Reading one nanobody interface, replacement by replacement

The target is a diguanylate cyclase from Enterobacteriaceae, and the chain used here may be only one domain of it. Diguanylate cyclases make the bacterial signalling molecule cyclic di-GMP. The binder is a nanobody, which meets its target mainly through three loops, CDR1, CDR2 and CDR3.

Nothing here was measured in a lab: a structure prediction model supplied both the poses and the judgement of each mutant, so every outcome is a prediction.

Target sequence: MHRWTFLQKGTMGINRKDIDKLFTGRTVISSIYMDDITQENVMSFLTPVYLAGTLKGIVMVDVNQDNLKNIFYTQDRPLVWRYLNVTLKDMDSGKEILINQSKK

Starting binder sequence: QVQLVESGGGLVQPGGSLRLSCAASGSTSSIVIVGWYRQAPGEQRESVASMLVGFGTRYADSVKGRFTISRDNAKNTVALQMNSLKPEDTAVYYCHALSLYSRRTPDYWGQGTQVTVSS

Computed backbone of the complex, before any changes:
Amino acid sequence: MHRWTFLQKGTMGINRKDIDKLFTGRTVISSIYMDDITQENVMSFLTPVYLAGTLKGIVMVDVNQDNLKNIFYTQDRPLVWRYLNVTLKDMDSGKEILINQSKK
Amino acid sequence: QVQLVESGGGLVQPGGSLRLSCAASGSTSSIVIVGWYRQAPGEQRESVASMLVGFGTRYADSVKGRFTISRDNAKNTVALQMNSLKPEDTAVYYCHALSLYSRRTPDYWGQGTQVTVSS
């Protein structure tokens, strides 16, 4: 019987099976979930970054639910960047680095 | 939030063994990496062992074959079994957790436990 509950349950609207695949080098995609801090509904994409077999970071891309329509209806693909928050977790420094902030 | 409390440090002779334990509490369901770091005086803190949820364990080259990270199913703890200890293993050992929580990747650290390997 497994007793380690913090490794048995998912997070961010992602079940544990899919989170378990994150560190195999796959991009993991959430359902839409509510950010408990901002109370915004978002969808997240997470990808690990490895160098020589060592985990160096996690890239997270977030889309606010309200912007999903804008992504589908945007006529100019480069403008999709406007709707994305992109951060890098740097495992060496422990810092979350903002790469892009959504405009809306 | 997550709180981490280490135990099991102490003084041991070279070739001896110690078992460190880390108890996690709070919002622990969001933790995706748990592990151990150490810091000797005058040195930078370095990763010793980690458990990447769903992927496995990783060890620093200097401890491979001597140290084993494991979880204790009974108490929501992660342990570091340290065998064949050397004076070079002398350091403060810290429990560490990385979480994925609401678009954030917070780090949590314990207070540290001293390990001293001395003849």
């Amino acid at each position: 019987m497994h007793r380690w509950t913090f490794l048995q349950k998912g997070t961010m609207g992602i079940n544990r099976k899919d989170i378990d695949k994150l560190f195999t080098g796959r991009t993991v995609i959430s359902s839409i979930y509510m950010d408990d801090i901002t109370q915004e509904n978002v969808m997240s994409f997470l990808t690990p970054v490895y160098l020589a077999g060592t985990l160096k970071g996690i890239v997270m891309v977030d889309v606010n639910q309200d912007n999903l329509k804008n992504i589908f209806y945007t006529q100019d693909r480069p403008l999709v960047w406007r709707y994305l928050n992109v951060t890098l977790k740097d495992m060496d420094s422990g810092k979350e680095i903002l790469i892009n902030q959504s405009k809306k | 939030q997550v709180q981490l409390v280490e135990s099991g440090g102490g003084l041991v002779q070279p070739g001896g063994s110690l078992r460190l334990s880390c108890a996690a509490s709070g919002s622990t369901s969001s933790i995706v990496i748990v592990g151990w770091y150490r810091q000797a005086p005058g040195e930078q803190r370095e990763s010793v062992a980690s458990m990447l949820v769903g992927f496995g364990t990783r060890y620093a080259d200097s401890v491979k074959g001597r140290f084993t990270i494991s979880r204790d199913n009974a108490k929501n703890t992660v342990a570091l079994q340290m065998n064949s200890l050397k004076p070079e293993d002398t350091a403060v050992y810290y429990c560490h957790a990385l979480s994925l929580y609401s678009r954030r990747t917070p780090d949590y650290w314990g207070q540290g436990t001293q390990v001293t390997v001395s003849s």

Residues are numbered sequentially along each chain, not by an antibody scheme. The modelled site on the target has a greasy side and a charged side. Helix residues I19, L22 and F23 sit near strand residues L46, L55 and I58, forming a nonpolar surface. Nearby are the acidic residues D35, D62 and E96, the basic residue K89, and a loop running through M91, D92 and S93. In the starting pose, CDR1 and CDR2 lie largely against F23, while CDR3 brings two arginines, R103 and R104, to the acidic residues.

Each mutant below is compared with the working design, meaning the best binder found up to that point.

1. What would you expect if V32→P, in CDR1, were applied to the starting binder?

Result: Expect stronger binding, probably; the mutant becomes the working design. V32 packs against the target's F23, and P32 packs against both F23 and I19. The pose also shifts: the binder's Y37 gains a side-chain hydrogen bond to the backbone of M91 and touches S93 and G94, while A24, V53 and R71 lose contacts with F6, L7 and W4. A compact nonpolar residue suits this greasy spot, though the shift may matter as much as the side chain.

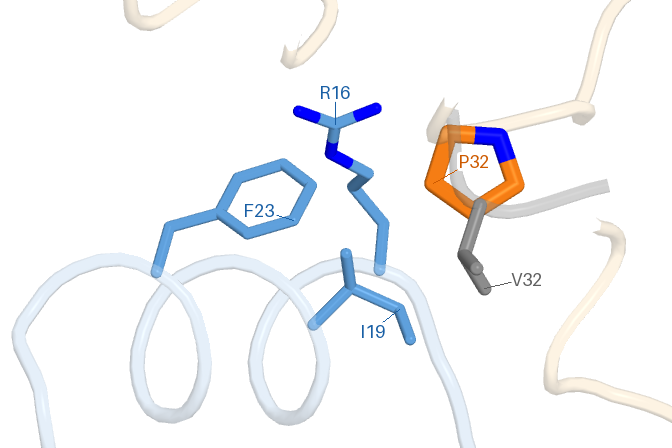
V32→P in close-up, with the old side chain in gray, the new one in orange, and target residues R16, I19 and F23 in blue. These views use one predicted model apiece and draw its polar contacts as dashes; the discussion ignores those that don't recur across predictions.

2. Would R58→L/Y101→N/R104→L strengthen how the binder grips the target?

Result: No, the grip is predicted to be far weaker, and the working design stays. In CDR2, R58 hydrogen-bonds through its side chain to the backbone of G53 and packs on T54. In CDR3, Y101 pairs backbone to backbone with M12 and packs on I14, N15 and I19, while R104 forms a salt bridge with D35 and packs on I37. The model finds no reliable placement for the mutant, so its new contacts are unknown. Leucine at 104 cannot pair with D35, which may contribute, but the three effects cannot be separated.

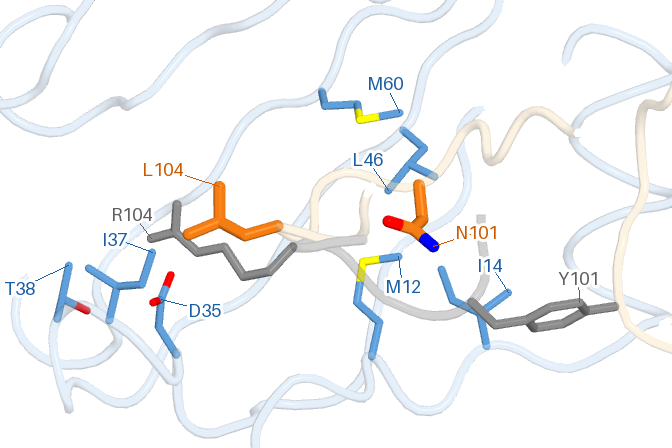
Y101→N and R104→L laid onto the earlier design's pose, with target residues M12, I14, D35, I37, T38, L46 and M60.

3. Predict the consequence of F55→K/L98→K/R103→K for target engagement.

Result: Probably much weaker engagement; the working design is unchanged. F55, in CDR2, packs on D20, F23 and T24. L98, in CDR3, packs on K89 and M91. R103, also in CDR3, does a great deal: it pairs with G10 through the backbone, packs on M12, Y33 and M60, forms salt bridges with D62 and E96, and hydrogen-bonds to T87. The mutant has no dependable pose. One plausible problem is K98, which would set a positive charge beside the target's own K89, but no single replacement can be blamed.

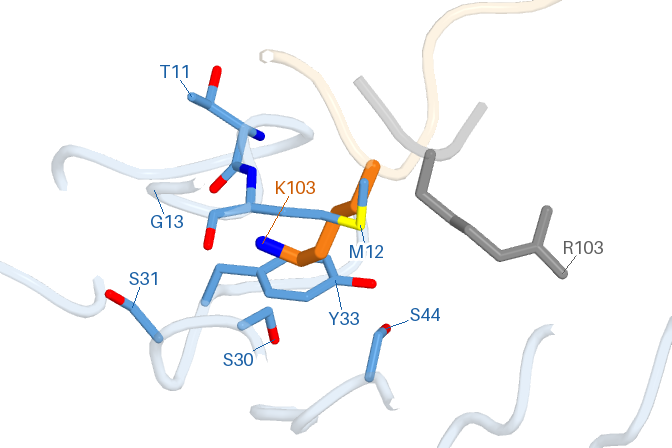
R103→K laid onto the earlier design's pose, with target residues T11, M12, G13, S30, S31, Y33 and S44.

4. Predict the outcome of R104→I, a single replacement in CDR3, on complex formation with the target.

Result: Complex formation is predicted to be strongly disfavoured, and the working design stays. R104 makes a salt bridge with D35 and packs on I37. Isoleucine is nonpolar and could in principle still suit I37, but it has no charge to offer D35. That lost pairing is the likeliest reason the model can no longer place the binder with confidence.

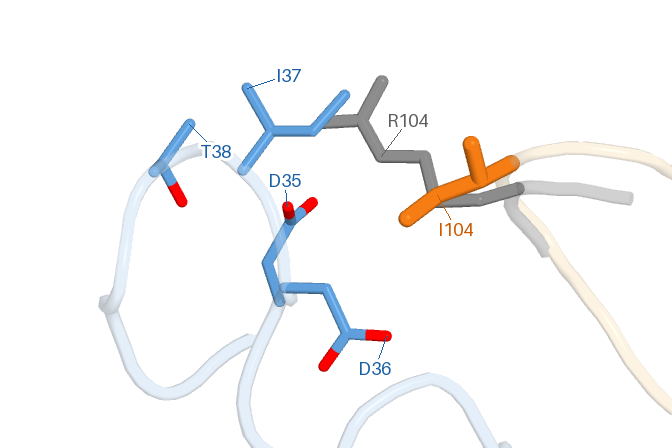
R104→I laid onto the earlier design's pose, with target residues D35, D36, I37 and T38.

5. Does the binder bind the target better with F55→R/R58→Q/P106→S?

Result: Yes, better, by prediction, and all three replacements enter the working design. In CDR2, F55 packs on D20, F23 and T24; R55 keeps only F23, but adds a side-chain hydrogen bond to that residue's backbone. R58 bonds to the backbone of G53 and packs on T54; Q58 bonds instead to the backbone of L55 and packs on both T54 and L55. In CDR3, P106 sits at the edge of the interface near E96, and S106 is just as marginal near K89. L98 loses M91. Polar side chains that reach the target's backbone may explain the gain, but the credit is shared.

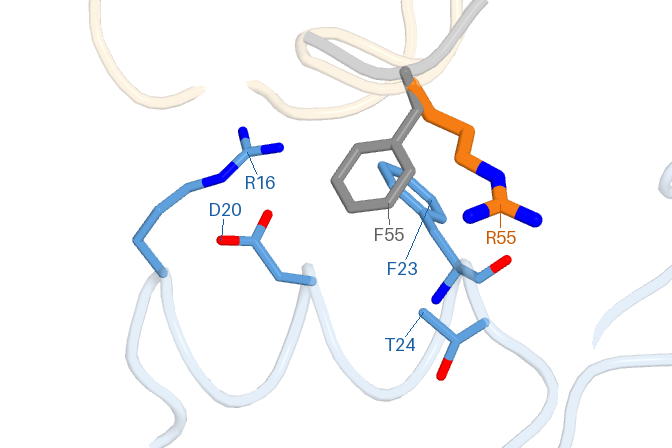
F55→R in close-up, with target residues R16, D20, F23 and T24.

6. What would you expect if R55→F were applied, restoring the original CDR2 residue while Q58 and S106 stay?

Result: Expect much weaker binding, likely; R55 is kept. R55 packs on F23 and hydrogen-bonds to its backbone. Phenylalanine can pack, but its side chain cannot make that bond, and the model loses its confident placement. That is only part of an explanation, because F55 is tolerated in the starting binder. Its effect seems to depend on its neighbours.

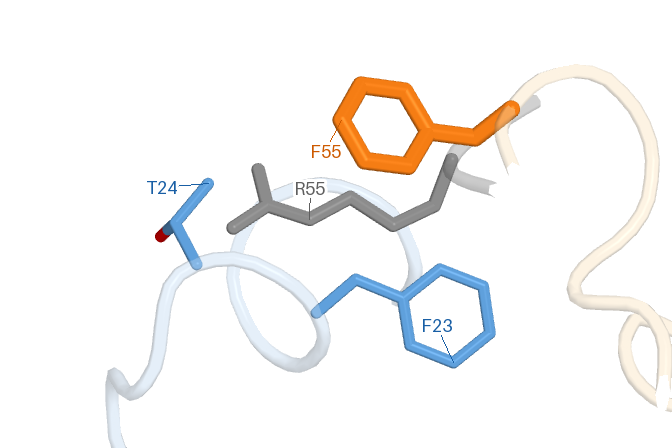
R55→F laid onto the earlier design's pose, with target residues F23 and T24.

7. Would V53→P, in CDR2, strengthen how the binder grips the target?

Result: No, it is predicted to weaken the grip greatly, so V53 stays. V53 contributes through its backbone, which hydrogen-bonds to R16. Both side chains are nonpolar, so the trouble may lie in proline's constrained backbone. With no reliable pose for the mutant, this remains a guess.

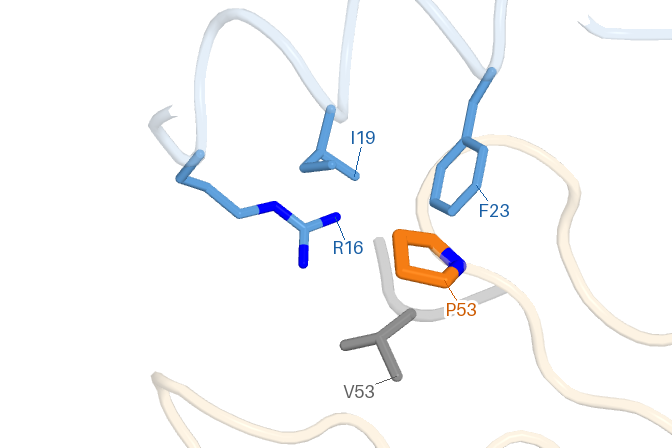
V53→P laid onto the earlier design's pose, with target residues R16, I19 and F23.

8. Predict the consequence of R55→L/R103→F/R104→N for target engagement.

Result: Probably far weaker engagement; the working design stands. R55 bonds to the backbone of F23, R103 reaches D62 and E96, and R104 pairs with D35. The mutant removes all three positive charges, and the model cannot settle on a pose. Losing the partners of those acidic residues is a reasonable suspect, though the shares of the three replacements are unknown.

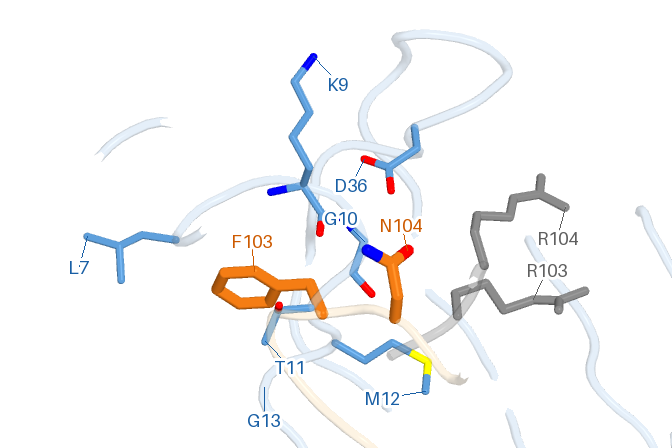
R103→F and R104→N laid onto the earlier design's pose, with target residues L7, K9, G10, T11, M12, G13 and D36.

9. Predict the outcome of R103→P alone on complex formation with the target.

Result: Complex formation is predicted to be disfavoured, plainly but less drastically than in the last mutant; R103 stays. P103 still packs on M12 and Y33. Gone are the backbone pairing with G10, the contact with M60, the salt bridges with D62 and E96, and the hydrogen bond to T87. L100 gains a contact with L46, which does not make up for it. An uncharged residue facing two acids is the simplest explanation.

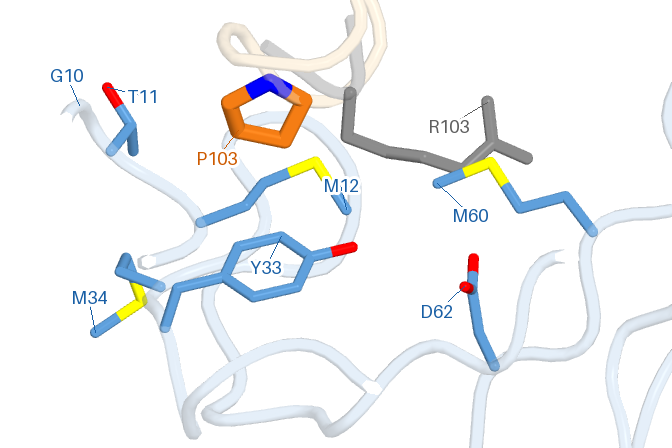
R103→P in close-up, with target residues G10, T11, M12, Y33, M34, M60 and D62.

10. Does the binder bind the target better with Q58→M in CDR2?

Result: No, worse, by prediction, and Q58 remains. M58 packs on T54 and L55 just as Q58 does. What disappears is the side-chain hydrogen bond to the backbone of L55, which methionine does not replace. Packing alone appears insufficient here.

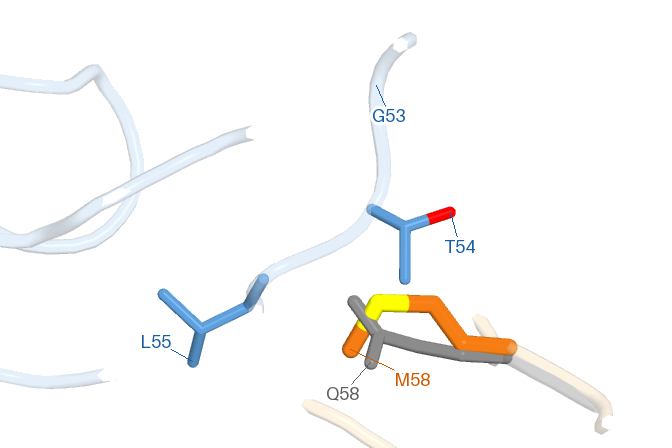
Q58→M in close-up, with target residues G53, T54 and L55.

11. What would you expect if L52→R/L100→A/R103→N were applied?

Result: Expect much weaker binding, likely; nothing is carried forward. L52, in CDR2, packs on F23 and L55. L100, in CDR3, packs on I19 and I58. R103 holds its salt bridges with D62 and E96. The mutant puts a charge into a greasy contact, trims a second greasy contact and removes the charge facing the acids. Any of these could hurt, and without a trustworthy pose they cannot be ranked.

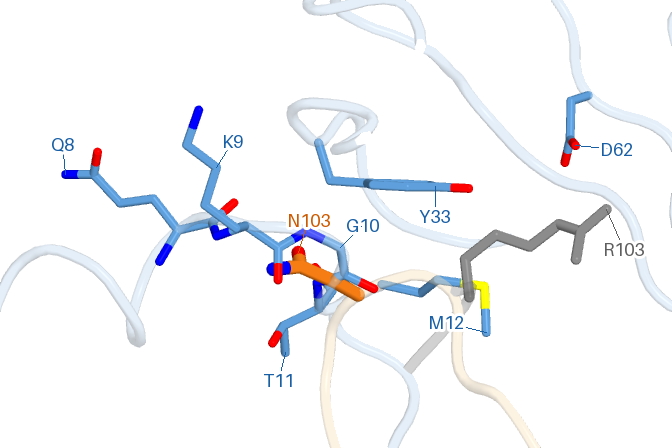
R103→N laid onto the earlier design's pose, with target residues Q8, K9, G10, T11, M12, Y33 and D62.

12. Would R55→H strengthen how the binder grips the target?

Result: No, binding is predicted to stay roughly where it was, and the working design keeps R55. H55 makes the same contacts: it packs on F23 and hydrogen-bonds through its side chain to that residue's backbone. Histidine is smaller than arginine but also polar, which probably lets it fill the same role.

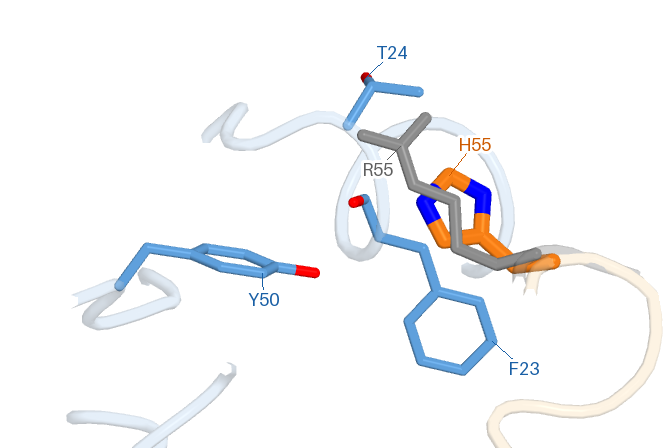
R55→H in close-up, with target residues F23, T24 and Y50.

13. Predict the consequence of I33→M, in CDR1, for target engagement.

Result: Probably much weaker engagement; I33 stays. I33 packs on F23 and M91, and M33 keeps both and adds L55. Yet the pose shifts. Q58 loses T54, L100 loses I58, and Y101 loses its backbone pairing with M12, while P32, V34 and V53 pick up L22, W4 and D20. The longer side chain may not fit without disturbing its neighbours, so a local gain comes with losses elsewhere.

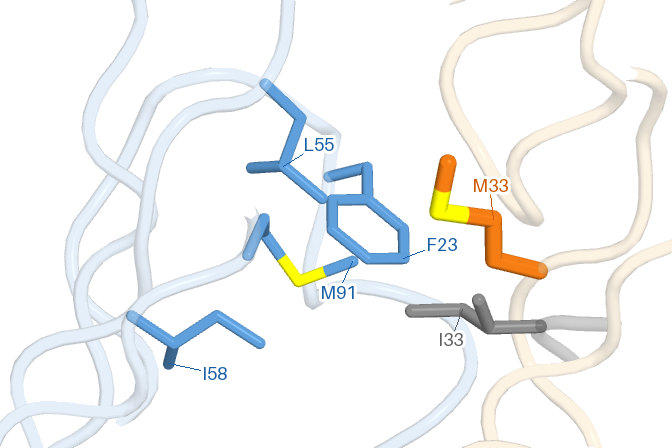
I33→M in close-up, with target residues F23, L55, I58 and M91.

14. Predict the outcome of Q58→V on complex formation with the target.

Result: Complex formation is predicted to be strongly disfavoured, and Q58 is retained. V58 keeps only a marginal contact with T54, losing both L55 and the hydrogen bond to its backbone. The pose shifts, and L98 regains M91. Valine is shorter than glutamine and nonpolar, so it probably fails on both reach and bonding.

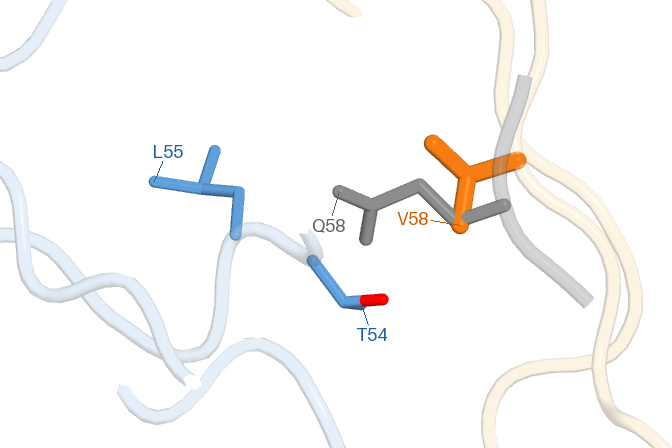
Q58→V in close-up, with target residues T54 and L55.

15. Does the binder bind the target better with P32→M/V53→W/R104→L?

Result: No, far worse, by prediction; the working design is untouched. P32 packs on I19 and F23, V53 bonds to R16 through its backbone, and R104 pairs with D35. The model offers no confident pose for the mutant. Leucine at 104 gives up the charge that D35 faces, a likely contributor, but the two bulkier side chains at 32 and 53 may matter too.

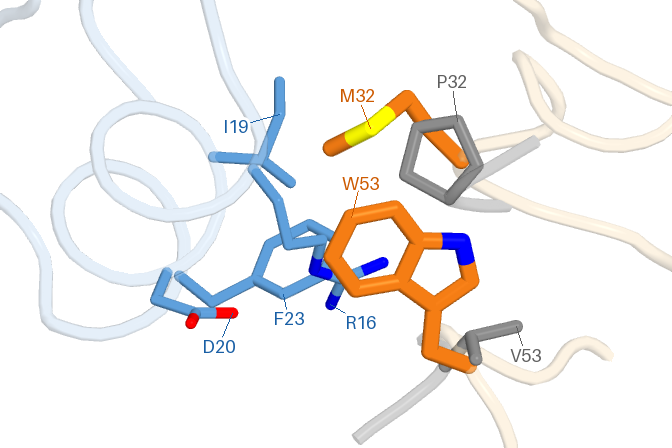
P32→M and V53→W laid onto the earlier design's pose, with target residues R16, I19, D20 and F23.

16. What would you expect if Q58→N were applied, keeping the same chemical group on a shorter side chain?

Result: Expect weaker binding, likely, so Q58 stays. N58 packs on T54 but loses both the packing on L55 and the hydrogen bond to its backbone. Since asparagine is as polar as glutamine, length is the probable difference.

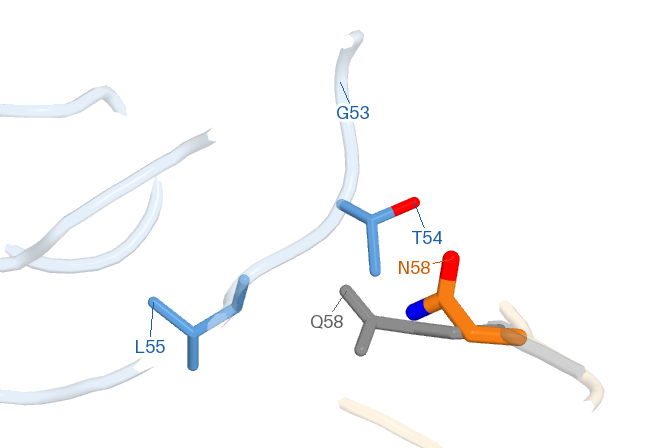
Q58→N in close-up, with target residues G53, T54 and L55.

17. Would P32→W strengthen how the binder grips the target?

Result: No, it is predicted to weaken the grip greatly, and P32 is kept. W32 packs on L7, I19 and L46 but leaves F23. The pose shifts: S29 and I31 gain backbone pairings with L7 and Q8, while I33 loses F23 and Y37 loses M91 and S93. Tryptophan is probably too large for this spot, even though it is aromatic and the surface is greasy.

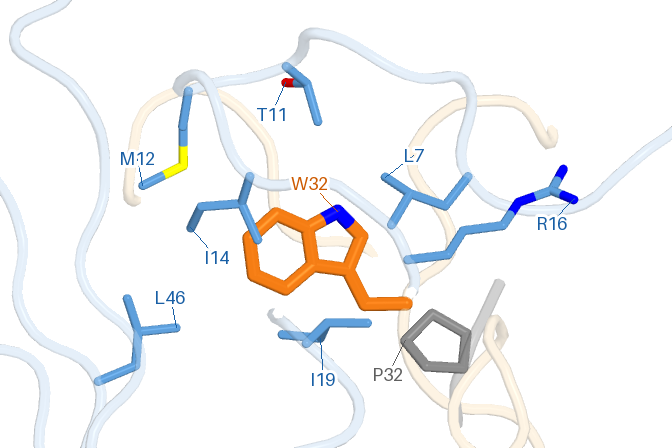
P32→W in close-up, with target residues L7, T11, M12, I14, R16, I19 and L46.

18. Predict the consequence of L98→D, in CDR3, for target engagement.

Result: Probably no real change in engagement, and the working design keeps L98. L98 packs on K89, while D98 forms a salt bridge with it. D107, however, loses its own salt bridge with K89. S106 gains a hydrogen bond to K89, L100 touches K89 and R103 packs on D62. One acid seems to take over from another, which would explain the even result.

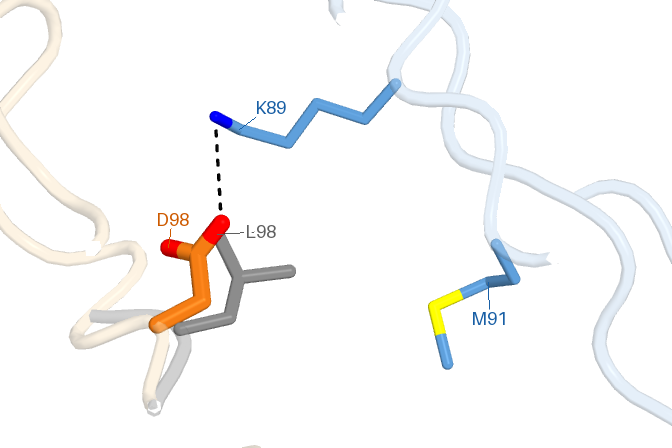
L98→D in close-up, with target residues K89 and M91.

The best design overall carries V32→P, F55→R, R58→Q and P106→S, and is predicted to bind far better than the starting binder.

Final binder sequence: QVQLVESGGGLVQPGGSLRLSCAASGSTSSIPIVGWYRQAPGEQRESVASMLVGRGTQYADSVKGRFTISRDNAKNTVALQMNSLKPEDTAVYYCHALSLYSRRTSDYWGQGTQVTVSS

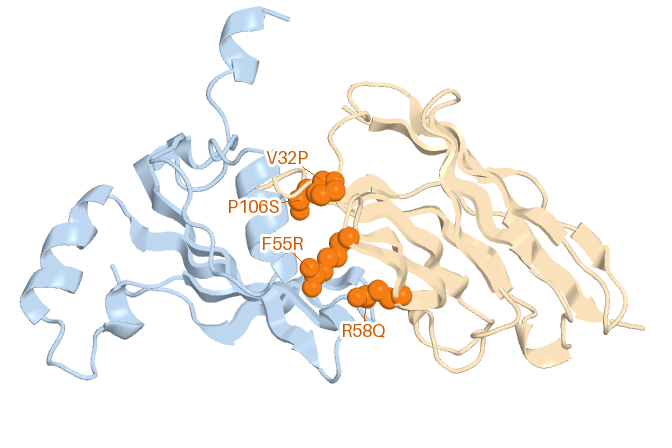
The whole final complex, with the target in pale blue, the binder in pale orange, and the side chains that differ from the start as orange spheres.

What does this target want from a binder? The predictions favor positive charge in CDR3 where the target is acidic. Position 104 wants arginine opposite D35: isoleucine alone is very costly, and every combination that removes this arginine fails too. Position 103 also favors arginine, facing D62 and E96. Proline alone is worse there, and lysine, phenylalanine and asparagine appear only in failing combinations, so their own effects remain uncertain.

CDR2 should reach the target's backbone with polar side chains. Position 58 favors glutamine, long enough to pack on L55 and bond to its backbone; methionine, asparagine and valine each lose that bond and do worse. Position 55 accepts arginine or histidine beside F23, while phenylalanine fails once the neighbouring changes are in place. At 53, keep valine and avoid proline.

Against the greasy surface around I19 and F23, compact nonpolar residues are favored: proline at 32, not tryptophan, and isoleucine at 33, not methionine. L52 and L100 also pack on this surface and look worth keeping, though they were only changed together. Near K89, leucine or aspartate is tolerated at 98, while lysine is a doubtful choice seen only in a failing combination. Above all, judge a replacement by the whole pose, since a new contact can cost several old ones.